# Shaping an antibody against a sulfur carrier protein

The target is the sulfur carrier subunit of molybdopterin synthase from Bacteroidota.

Target sequence: MRVSVLAFGIARDILGTRTLDLDLATGQTVGTVVAELMQRYNDLAKLSSMLVAVNESYVPDDYVVKEGDELAIIPPVSGG

Starting antibody Fv: VH: QITLKESGPTLVKPTQTLTLTCTVSGFSHTNDADHWIRQPPGKALEWLGVIGGRGFKHYNAAFMSRLTITKDNSKNQVVLTMNNMDPVDTATYYCARDGDDHWYLEYWGQGTLVTVSS VL: DIQMTQSPSSLSASVGDRVTITCKASQDVYKYVAWYQQKPGKAPKLLIYDASNRHTGVPDRFSGSGYGTDFTFTISSLQPEDIATYFCQQDYPLPFTFGQGTKLEIK

Structure prediction before any mutation:
């Protein structure tokens, strides 16, 4: 299953690219994908939290990823 | 080199829907993301939204109820649709494309002034 | 949303002067700030990205610095062709936001 990850800010620098293509097993969730990325890219695990959006919407960790999804990893924005 | 050009109406009446097309010429990647930005006369730039190469979209919350951005990679076109136009929406509208594996706005269209008036 | 506040809103300087413009982010944006030049009636042009990197073809007199919330853009020796409005933009999180701009004039 082919999926793309879009990375902003620090996440982009940690991944070394703005856009990362993944080949995923069917049935993986956003939570499992993020956990796997944190294993591959140690410094990604040091971020306090990240929001994940698919297409137009933020999605929870238990969202099941679909073929061709584009997962945007968006750094948290604190109140101001 | 990449060139962007905005096209569409320059005069729109209040309550009407604005549709602008950004045509991208030159080399294009499937992963390129495209942005719409506007600048009211004499005022700051306002970022409206982005569309990724594969369906990712994000809109500025101030406009999201009436804003749609679509992309046709086969035609190298990015389309802005904004419903219920008002005179305060009078602005120069720009399309832009981000840079080489970054999110900064490297390529800008020349812009098109849209006037919303009776 | 992250607010970008520029200072000053306008300034007037002589050819050869060092010009400094500042930009403050309402929250930490790390290094992810770009600076643009916009001449009257033209589209913005990228000058600086990631706070301090000059974009290709940008003259050496343009520079940027900063990290976190405080950013500085400098023209080391002002030239007549540098008359423009300059603005910062953060590209750290969505939505991207711009400073209000600094209009630069030659005395």
């Amino acid at each position: 299953m082919r999926v793309s990850v879009l990375a902003f800010g620090i996440a982009r620098d940690i991944l070394g690219t703005r856009t990362l293509d993944l080949d995923l097993a069917t049935g993986q969730t956003v939570g499992t994908v993020v956990a796997e990325l944190m294993q591959r890219y140690n410094d990604l695990a040091k971020l306090s939290s990240m929001l994940v959006a698919v297409n137009e919407s933020y999605v929870p960790d238990d969202y099941v990823v679909k073929e061709g999804d584009e997962l945007a990893i968006i750094p948290p924005v604190s109140g101001g | 080199q990449i060139t962007l050009k905005e096209s569409g109406p320059t005069l729109v009446k209040p309550t009407q829907t604005l549709t602008l097309t950004c045509t991208v010429s030159g080399f294009s990647h499937t992963n390129d993301a495209d942005h719409w930005i506007r600048q009211p006369p004499g005022k700051a730039l306002e970022w409206l939204g982005v569309i990724g190469g594969r369906g990712f979209k994000h809109y500025n919350a101030a406009f999201m109820s009436r804003l749609t951005i679509t992309k046709d990679n086969s035609k190298n076109q990015v389309v802005l649709t904004m419903n219920n136009m008002d005179p305060v929406d009078t602005a120069t509208y720009y399309c832009a494309r981000d840079g080489d594996d970054h999110w900064y706005l490297e390529y800008w269209g020349q812009g098109t002034l849209v006037t919303v008036s009776s | 949303d992250i607010q970008m506040t520029q200072s000053p809103s306008s300034l007037s300087a002589s050819v050869g002067d060092r010009v400094t413009i500042t930009c403050k982010a309402s929250q930490d944006v790390y290094k992810y700030v770009a600076w643009y030049q916009q001449k009257p009636g033209k589209a913005p042009k990228l000058l600086i990205y990631d706070a301090s990197n000059r974009h290709t073809g940008v003259p050496d007199r343009f520079s940027g610095s900063g990290y976190g919330t405080d950013f500085t853009f400098t023209i080391s020796s002002l030239q007549p062709e540098d008359i423009a409005t300059y603005f910062c933009q953060q590209d750290y999180p969505l939505p991207f936001t711009f400073g209000q701009g600094t209009k630069l004039e030659i005395k």

The site combines nonpolar L6, F8, I10, A72 and I74 with charged R12, D13, R18 and E70, and the tail around V77. Antibody residues carry H: or L: for heavy or light chain, target residues have no prefix, and numbering is sequential along each chain. All structures and binding effects here are computed, not measured.

## H:F56L, H:H102Q and L:L94Y

H:F56 lies against L6, F8, E70 and A72, H:H102 hydrogen-bonds to R12 and R18, and L:L94 touches F8. True or false: these mutations raise affinity?

False; predicted affinity falls sharply, and no reliable pose emerges. Losing the H:F56 ring may matter, but the step does not isolate it.

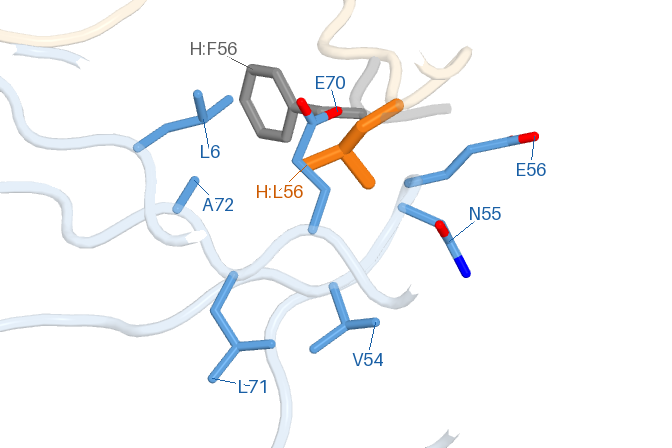
H:F56L overlaid on the earlier pose near L6, E70 and A72, with the old side chain gray, the new orange and target residues blue. Dashes in these pictures mark polar contacts in a single prediction; some don't hold up in repeat predictions, and the text doesn't count them.

## H:G55Q and H:K57Y

The backbones of H:G55 and H:K57 hydrogen-bond to E70 and N55, respectively. Should this variant count as a gain?

No, it is predicted to lose binding. Both bonds disappear, although tyrosine keeps lysine's contact with E56. The loop probably sits less snugly.

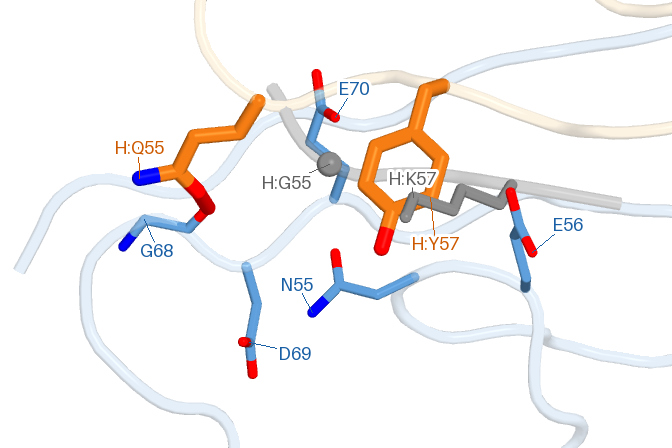
H:G55Q and H:K57Y beside N55, E56 and E70.

## H:D101S, H:H102D and L:L94F

H:D101 hydrogen-bonds to T17 and R18, H:H102 to R12 and R18, and L:L94 meets F8. Does this step weaken or strengthen the grip?

Neither; the modelled grip is essentially unchanged, and the incumbent stays. Serine gives up its bonds and H:D102 loses the one to R12, while L:F94 reaches I74, perhaps compensating.

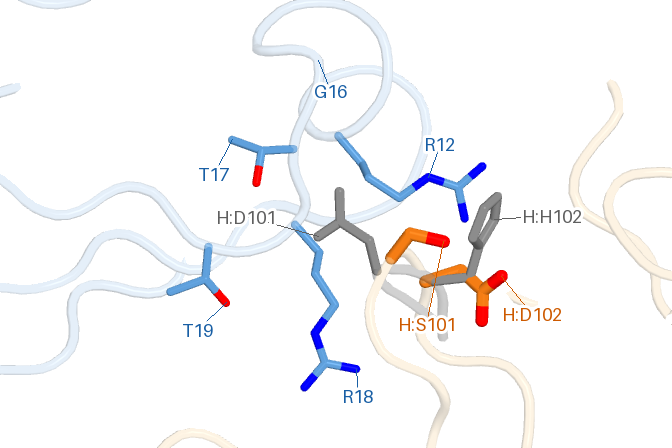
H:D101S and H:H102D beside R12, T17 and R18.

## H:G52N, H:R54N and L:Y32F

H:G52 grazes E70, H:R54 forms a salt bridge with D21, and L:Y32 hydrogen-bonds to G9 and D13. Would we anticipate weaker binding than the incumbent's?

Yes, far weaker binding is predicted, with no dependable pose. Phenylalanine lacks tyrosine's bonding hydroxyl, and H:N52 may crowd its loop, but both explanations are conjecture.

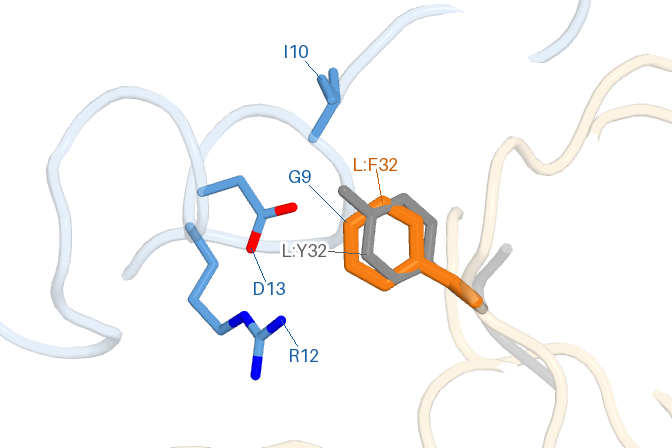
L:Y32F among G9, I10, R12 and D13.

## H:G52A and L:Y30F

H:G52 only brushes E70, and L:Y30 rests on I10. Is this pair a gain, a loss or neutral?

A predicted gain, and it becomes the incumbent. L:F30 keeps I10 and H:F56 now reaches I74, although H:R54 and H:G55 lose backbone bonds to E70. Alanine hardly meets the target, so any contribution may come from stiffening the loop.

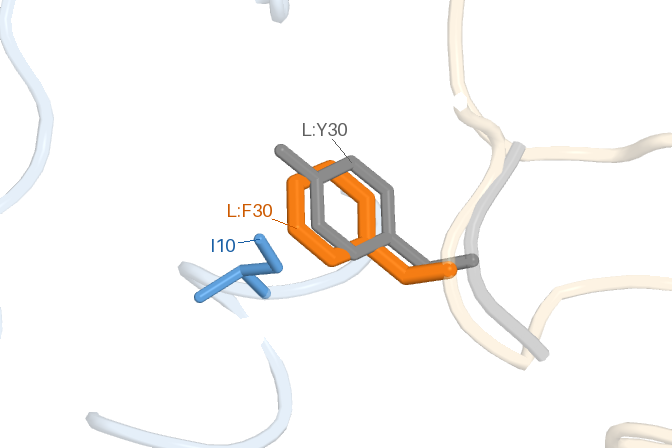
L:Y30F next to I10.

## H:N31D, H:H102D and L:D50E

H:N31 contacts R18 and T19, while H:H102 and L:D50 both engage R12. Were the binder to carry these mutations, how would it fare?

It is expected to match the incumbent, which stays. Those contacts persist and H:D102 forms a salt bridge with R12, but L:E50 lies near D13, where repulsion may cancel the benefit.

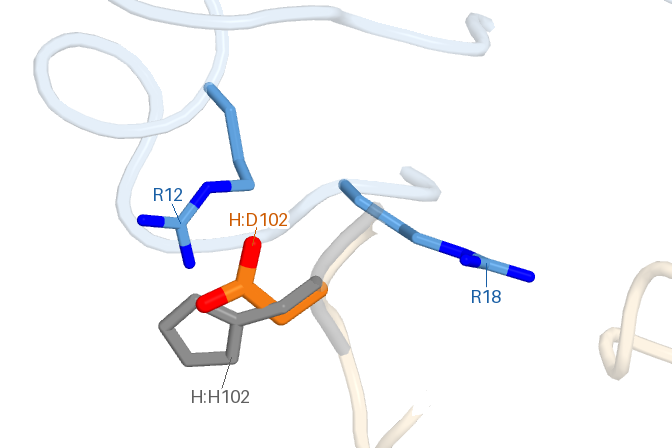
H:H102D with R12 and R18.

## H:R54G, L:Y92F and L:P93N

H:R54 pairs with D21, L:Y92 touches G9, I10 and P75, and L:P93 leans on V77. True or false: this step boosts affinity?

True, predicted affinity rises, and all three carry forward. The D21 salt bridge goes, but the backbones of H:G54 and H:G55 bond to E70, L:F92 pairs backbone to backbone with G9, and L:N93 bonds to the P75 backbone. Adding glycine and removing proline may let both loops settle closer.

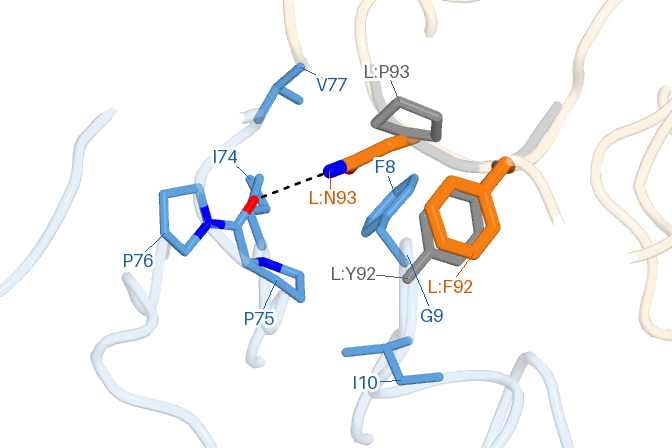
L:Y92F and L:P93N near G9, P75 and V77, with the old binder overlaid on the new pose.

## H:D32N, H:A52S and H:G54R

H:D32 skims R18, H:A52 skims L6 and E70, and the H:G54 backbone bonds to E70. Should we consider this a gain of binding?

No, computed binding declines. Serine bonds to E70 and arginine recovers D21, yet the backbone bonds from H:54 and H:55 to E70 vanish. Backbone fit may be worth more here than the salt bridge.

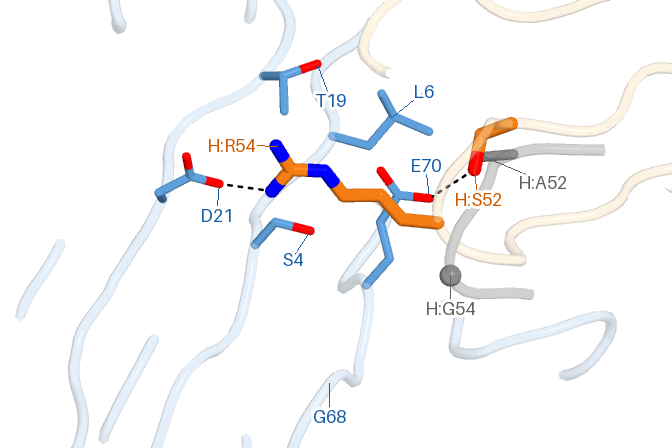
H:G54R and H:A52S near S4, D21 and E70.

## H:N31Q and H:F56L

H:N31 contacts R18 and T19, and H:F56 covers L6, F8, A72 and I74. Do these mutations tighten or loosen the hold?

They loosen the predicted hold greatly, leaving no credible pose. H:F56L again accompanies a collapse, suggesting that leucine cannot replace the broad ring, though H:N31Q may contribute.

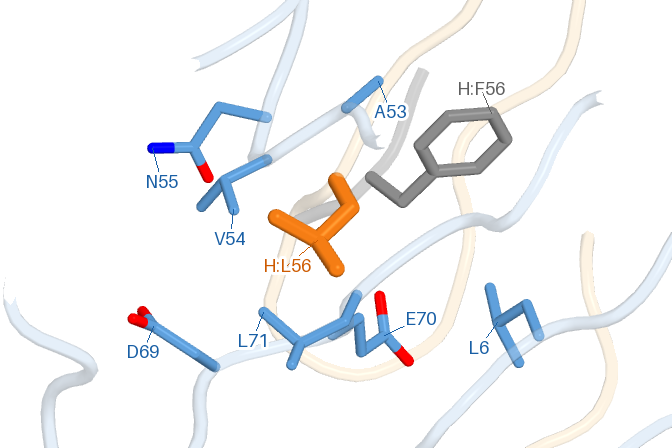
H:F56L superimposed on the earlier pose near L6, A53 and E70.

## H:G55T, L:Q27I and L:F92M

H:G55 bonds to E70, L:Q27 grazes V77 and S78, and L:F92 lies on G9 and I10. Would you expect this variant to bind less well?

Yes, much weaker binding is expected. Threonine bonds to N55 and E70, and isoleucine meets V77, but methionine keeps only the G9 backbone bond. H:K57 also loses N55, and H:W103 loses L6. These losses plausibly outweigh the additions.

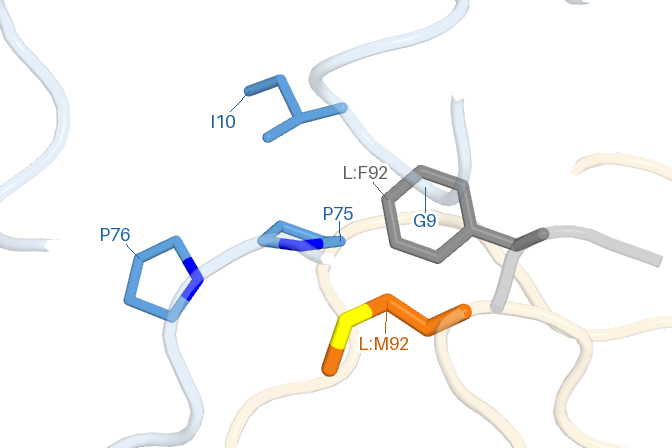
L:F92M beside G9, I10 and P75.

## H:G53S, H:G55N and L:F30L

H:G53 scarcely reaches E70, H:G55 bonds to it, and L:F30 touches I10. Which label fits: gain, loss or neutral?

Gain, by prediction, making this the incumbent. Serine adds a hydrogen bond to E70, asparagine preserves the backbone bond, and leucine rests against D13. A small hydroxyl suits a carboxylate, which may explain part of the improvement.

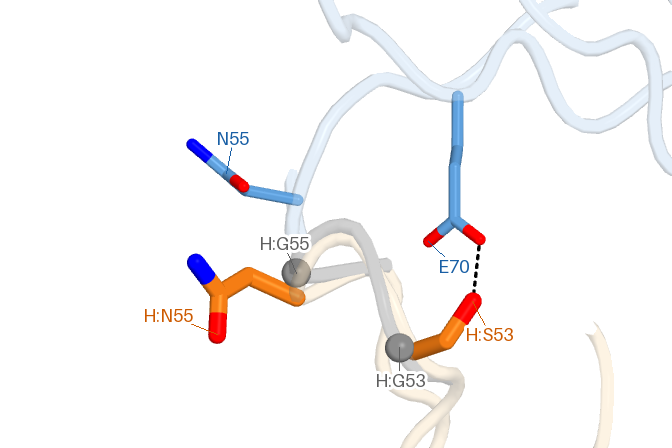
H:G55N and H:G53S with the target's N55 and E70.

## H:S53D and L:Y32L

H:S53 bonds to E70, while L:Y32 lies against R12 and bonds to D13. How would a binder with these mutations fare against the incumbent?

It is predicted to fare worse. Both hydrogen bonds go, and leucine touches G9 instead. Neither new side chain is a donor, and aspartate probably repels E70.

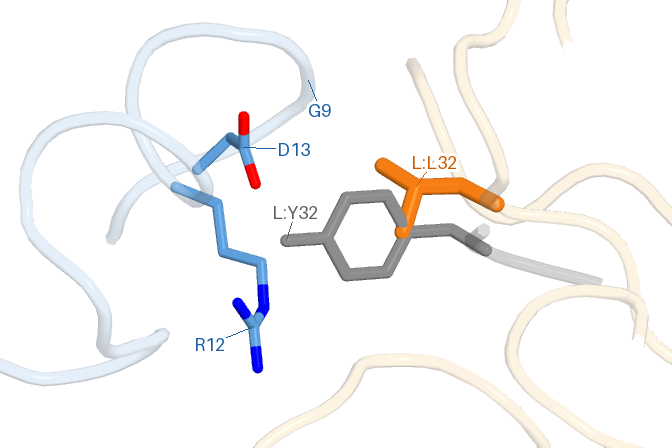
L:Y32L near G9, R12 and D13.

## H:A52K and H:F56Q

H:A52 lightly touches L6 and E70, and H:F56 spans L6, F8, A53, A72 and I74. True or false: this pair improves affinity?

False; computed affinity drops steeply, without a trustworthy pose. Polar glutamine likely suits this nonpolar patch poorly, and lysine may be too large for its place.

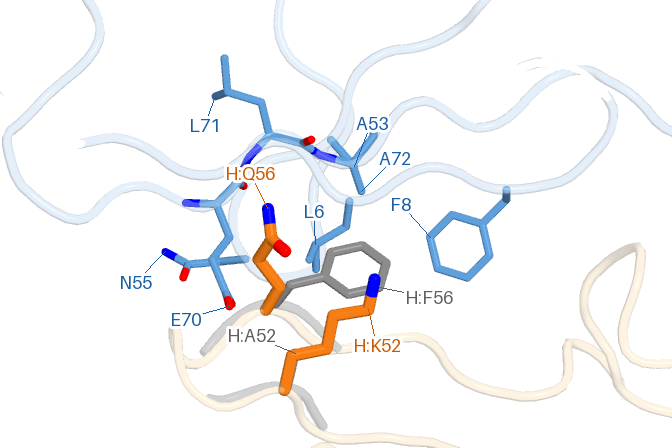
H:F56Q and H:A52K placed on the earlier pose near L6, F8 and E70.

## H:W103Q and L:Q27T

H:W103 sits against L6, F8 and R18 and bonds to the A7 backbone; L:Q27 bonds to the S78 backbone. Should this be called a gain?

No, a large loss is predicted, and the pose is unresolved. Glutamine can donate a hydrogen bond but lacks tryptophan's broad face, a plausible cause that this pair cannot isolate.

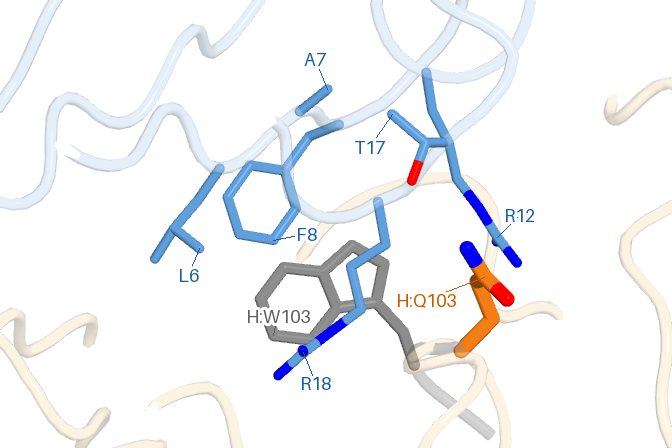
H:W103Q overlaid on the earlier pose near L6, A7, F8 and R18.

## H:G54R, H:K57H and H:W103Y

H:G54 bonds to E70, H:K57 to N55, and H:W103 to A7. Does this step strengthen or weaken the grip?

It greatly weakens the predicted grip, with no convincing pose to inspect. Tyrosine may not reproduce tryptophan's bonding geometry, though H:G54R also featured in an earlier loss.

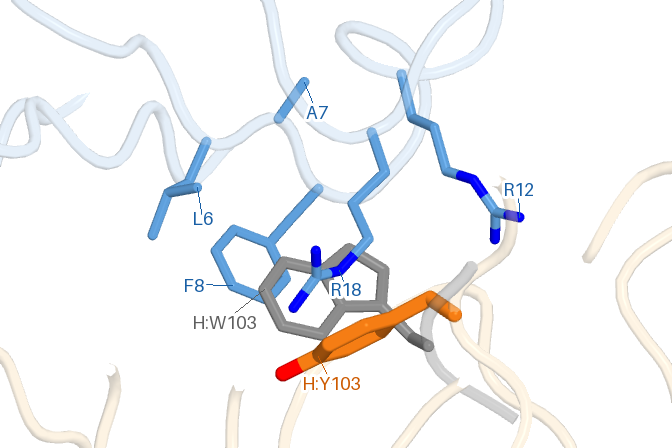
H:W103Y set on the earlier pose near L6, A7, F8 and R18.

## The resulting design

The best design combines H:G52A, H:G53S, H:R54G, H:G55N, L:Y30L, L:Y92F and L:P93N. Its interface is confidently modelled, and it is predicted to bind far better than the start.

Final sequence: VH: QITLKESGPTLVKPTQTLTLTCTVSGFSHTNDADHWIRQPPGKALEWLGVIASGNFKHYNAAFMSRLTITKDNSKNQVVLTMNNMDPVDTATYYCARDGDDHWYLEYWGQGTLVTVSS VL: DIQMTQSPSSLSASVGDRVTITCKASQDVLKYVAWYQQKPGKAPKLLIYDASNRHTGVPDRFSGSGYGTDFTFTISSLQPEDIATYFCQQDFNLPFTFGQGTKLEIK

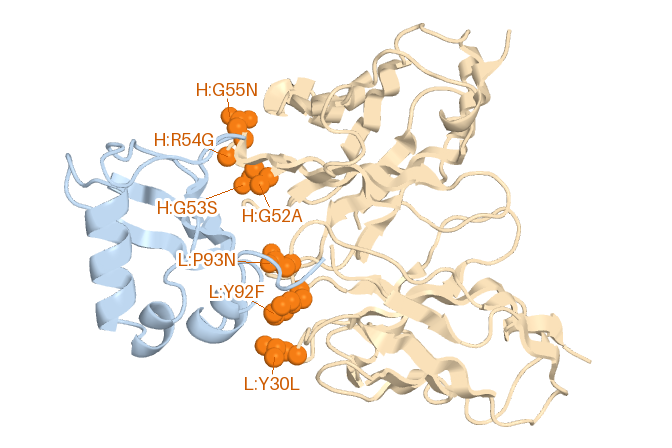
The final complex, with the target pale blue, the binder pale orange and side chains that differ from the start as orange spheres.

What, then, does this target want? The predictions favor large aromatics over L6 and F8: phenylalanine at H:56 and tryptophan at H:103. Beside E70, they favor small residues at H:52 and H:54, a hydroxyl at H:53, and a loop that keeps its backbone bonds to E70 and N55. On the light chain, they favor L:Y32 bonding to D13, L:F92 covering G9 and I10, and L:N93 reaching P75. H:D98 pairs with R18 but goes untested, while H:101 and H:102 appear to tolerate some change.

Because the mutations come in groups, each preference is an inference. Taken together, the predictions argue against removing the rings at H:56, H:103, L:32 or L:92, placing acids beside E70 or D13, and trading backbone hydrogen bonds for the D21 salt bridge.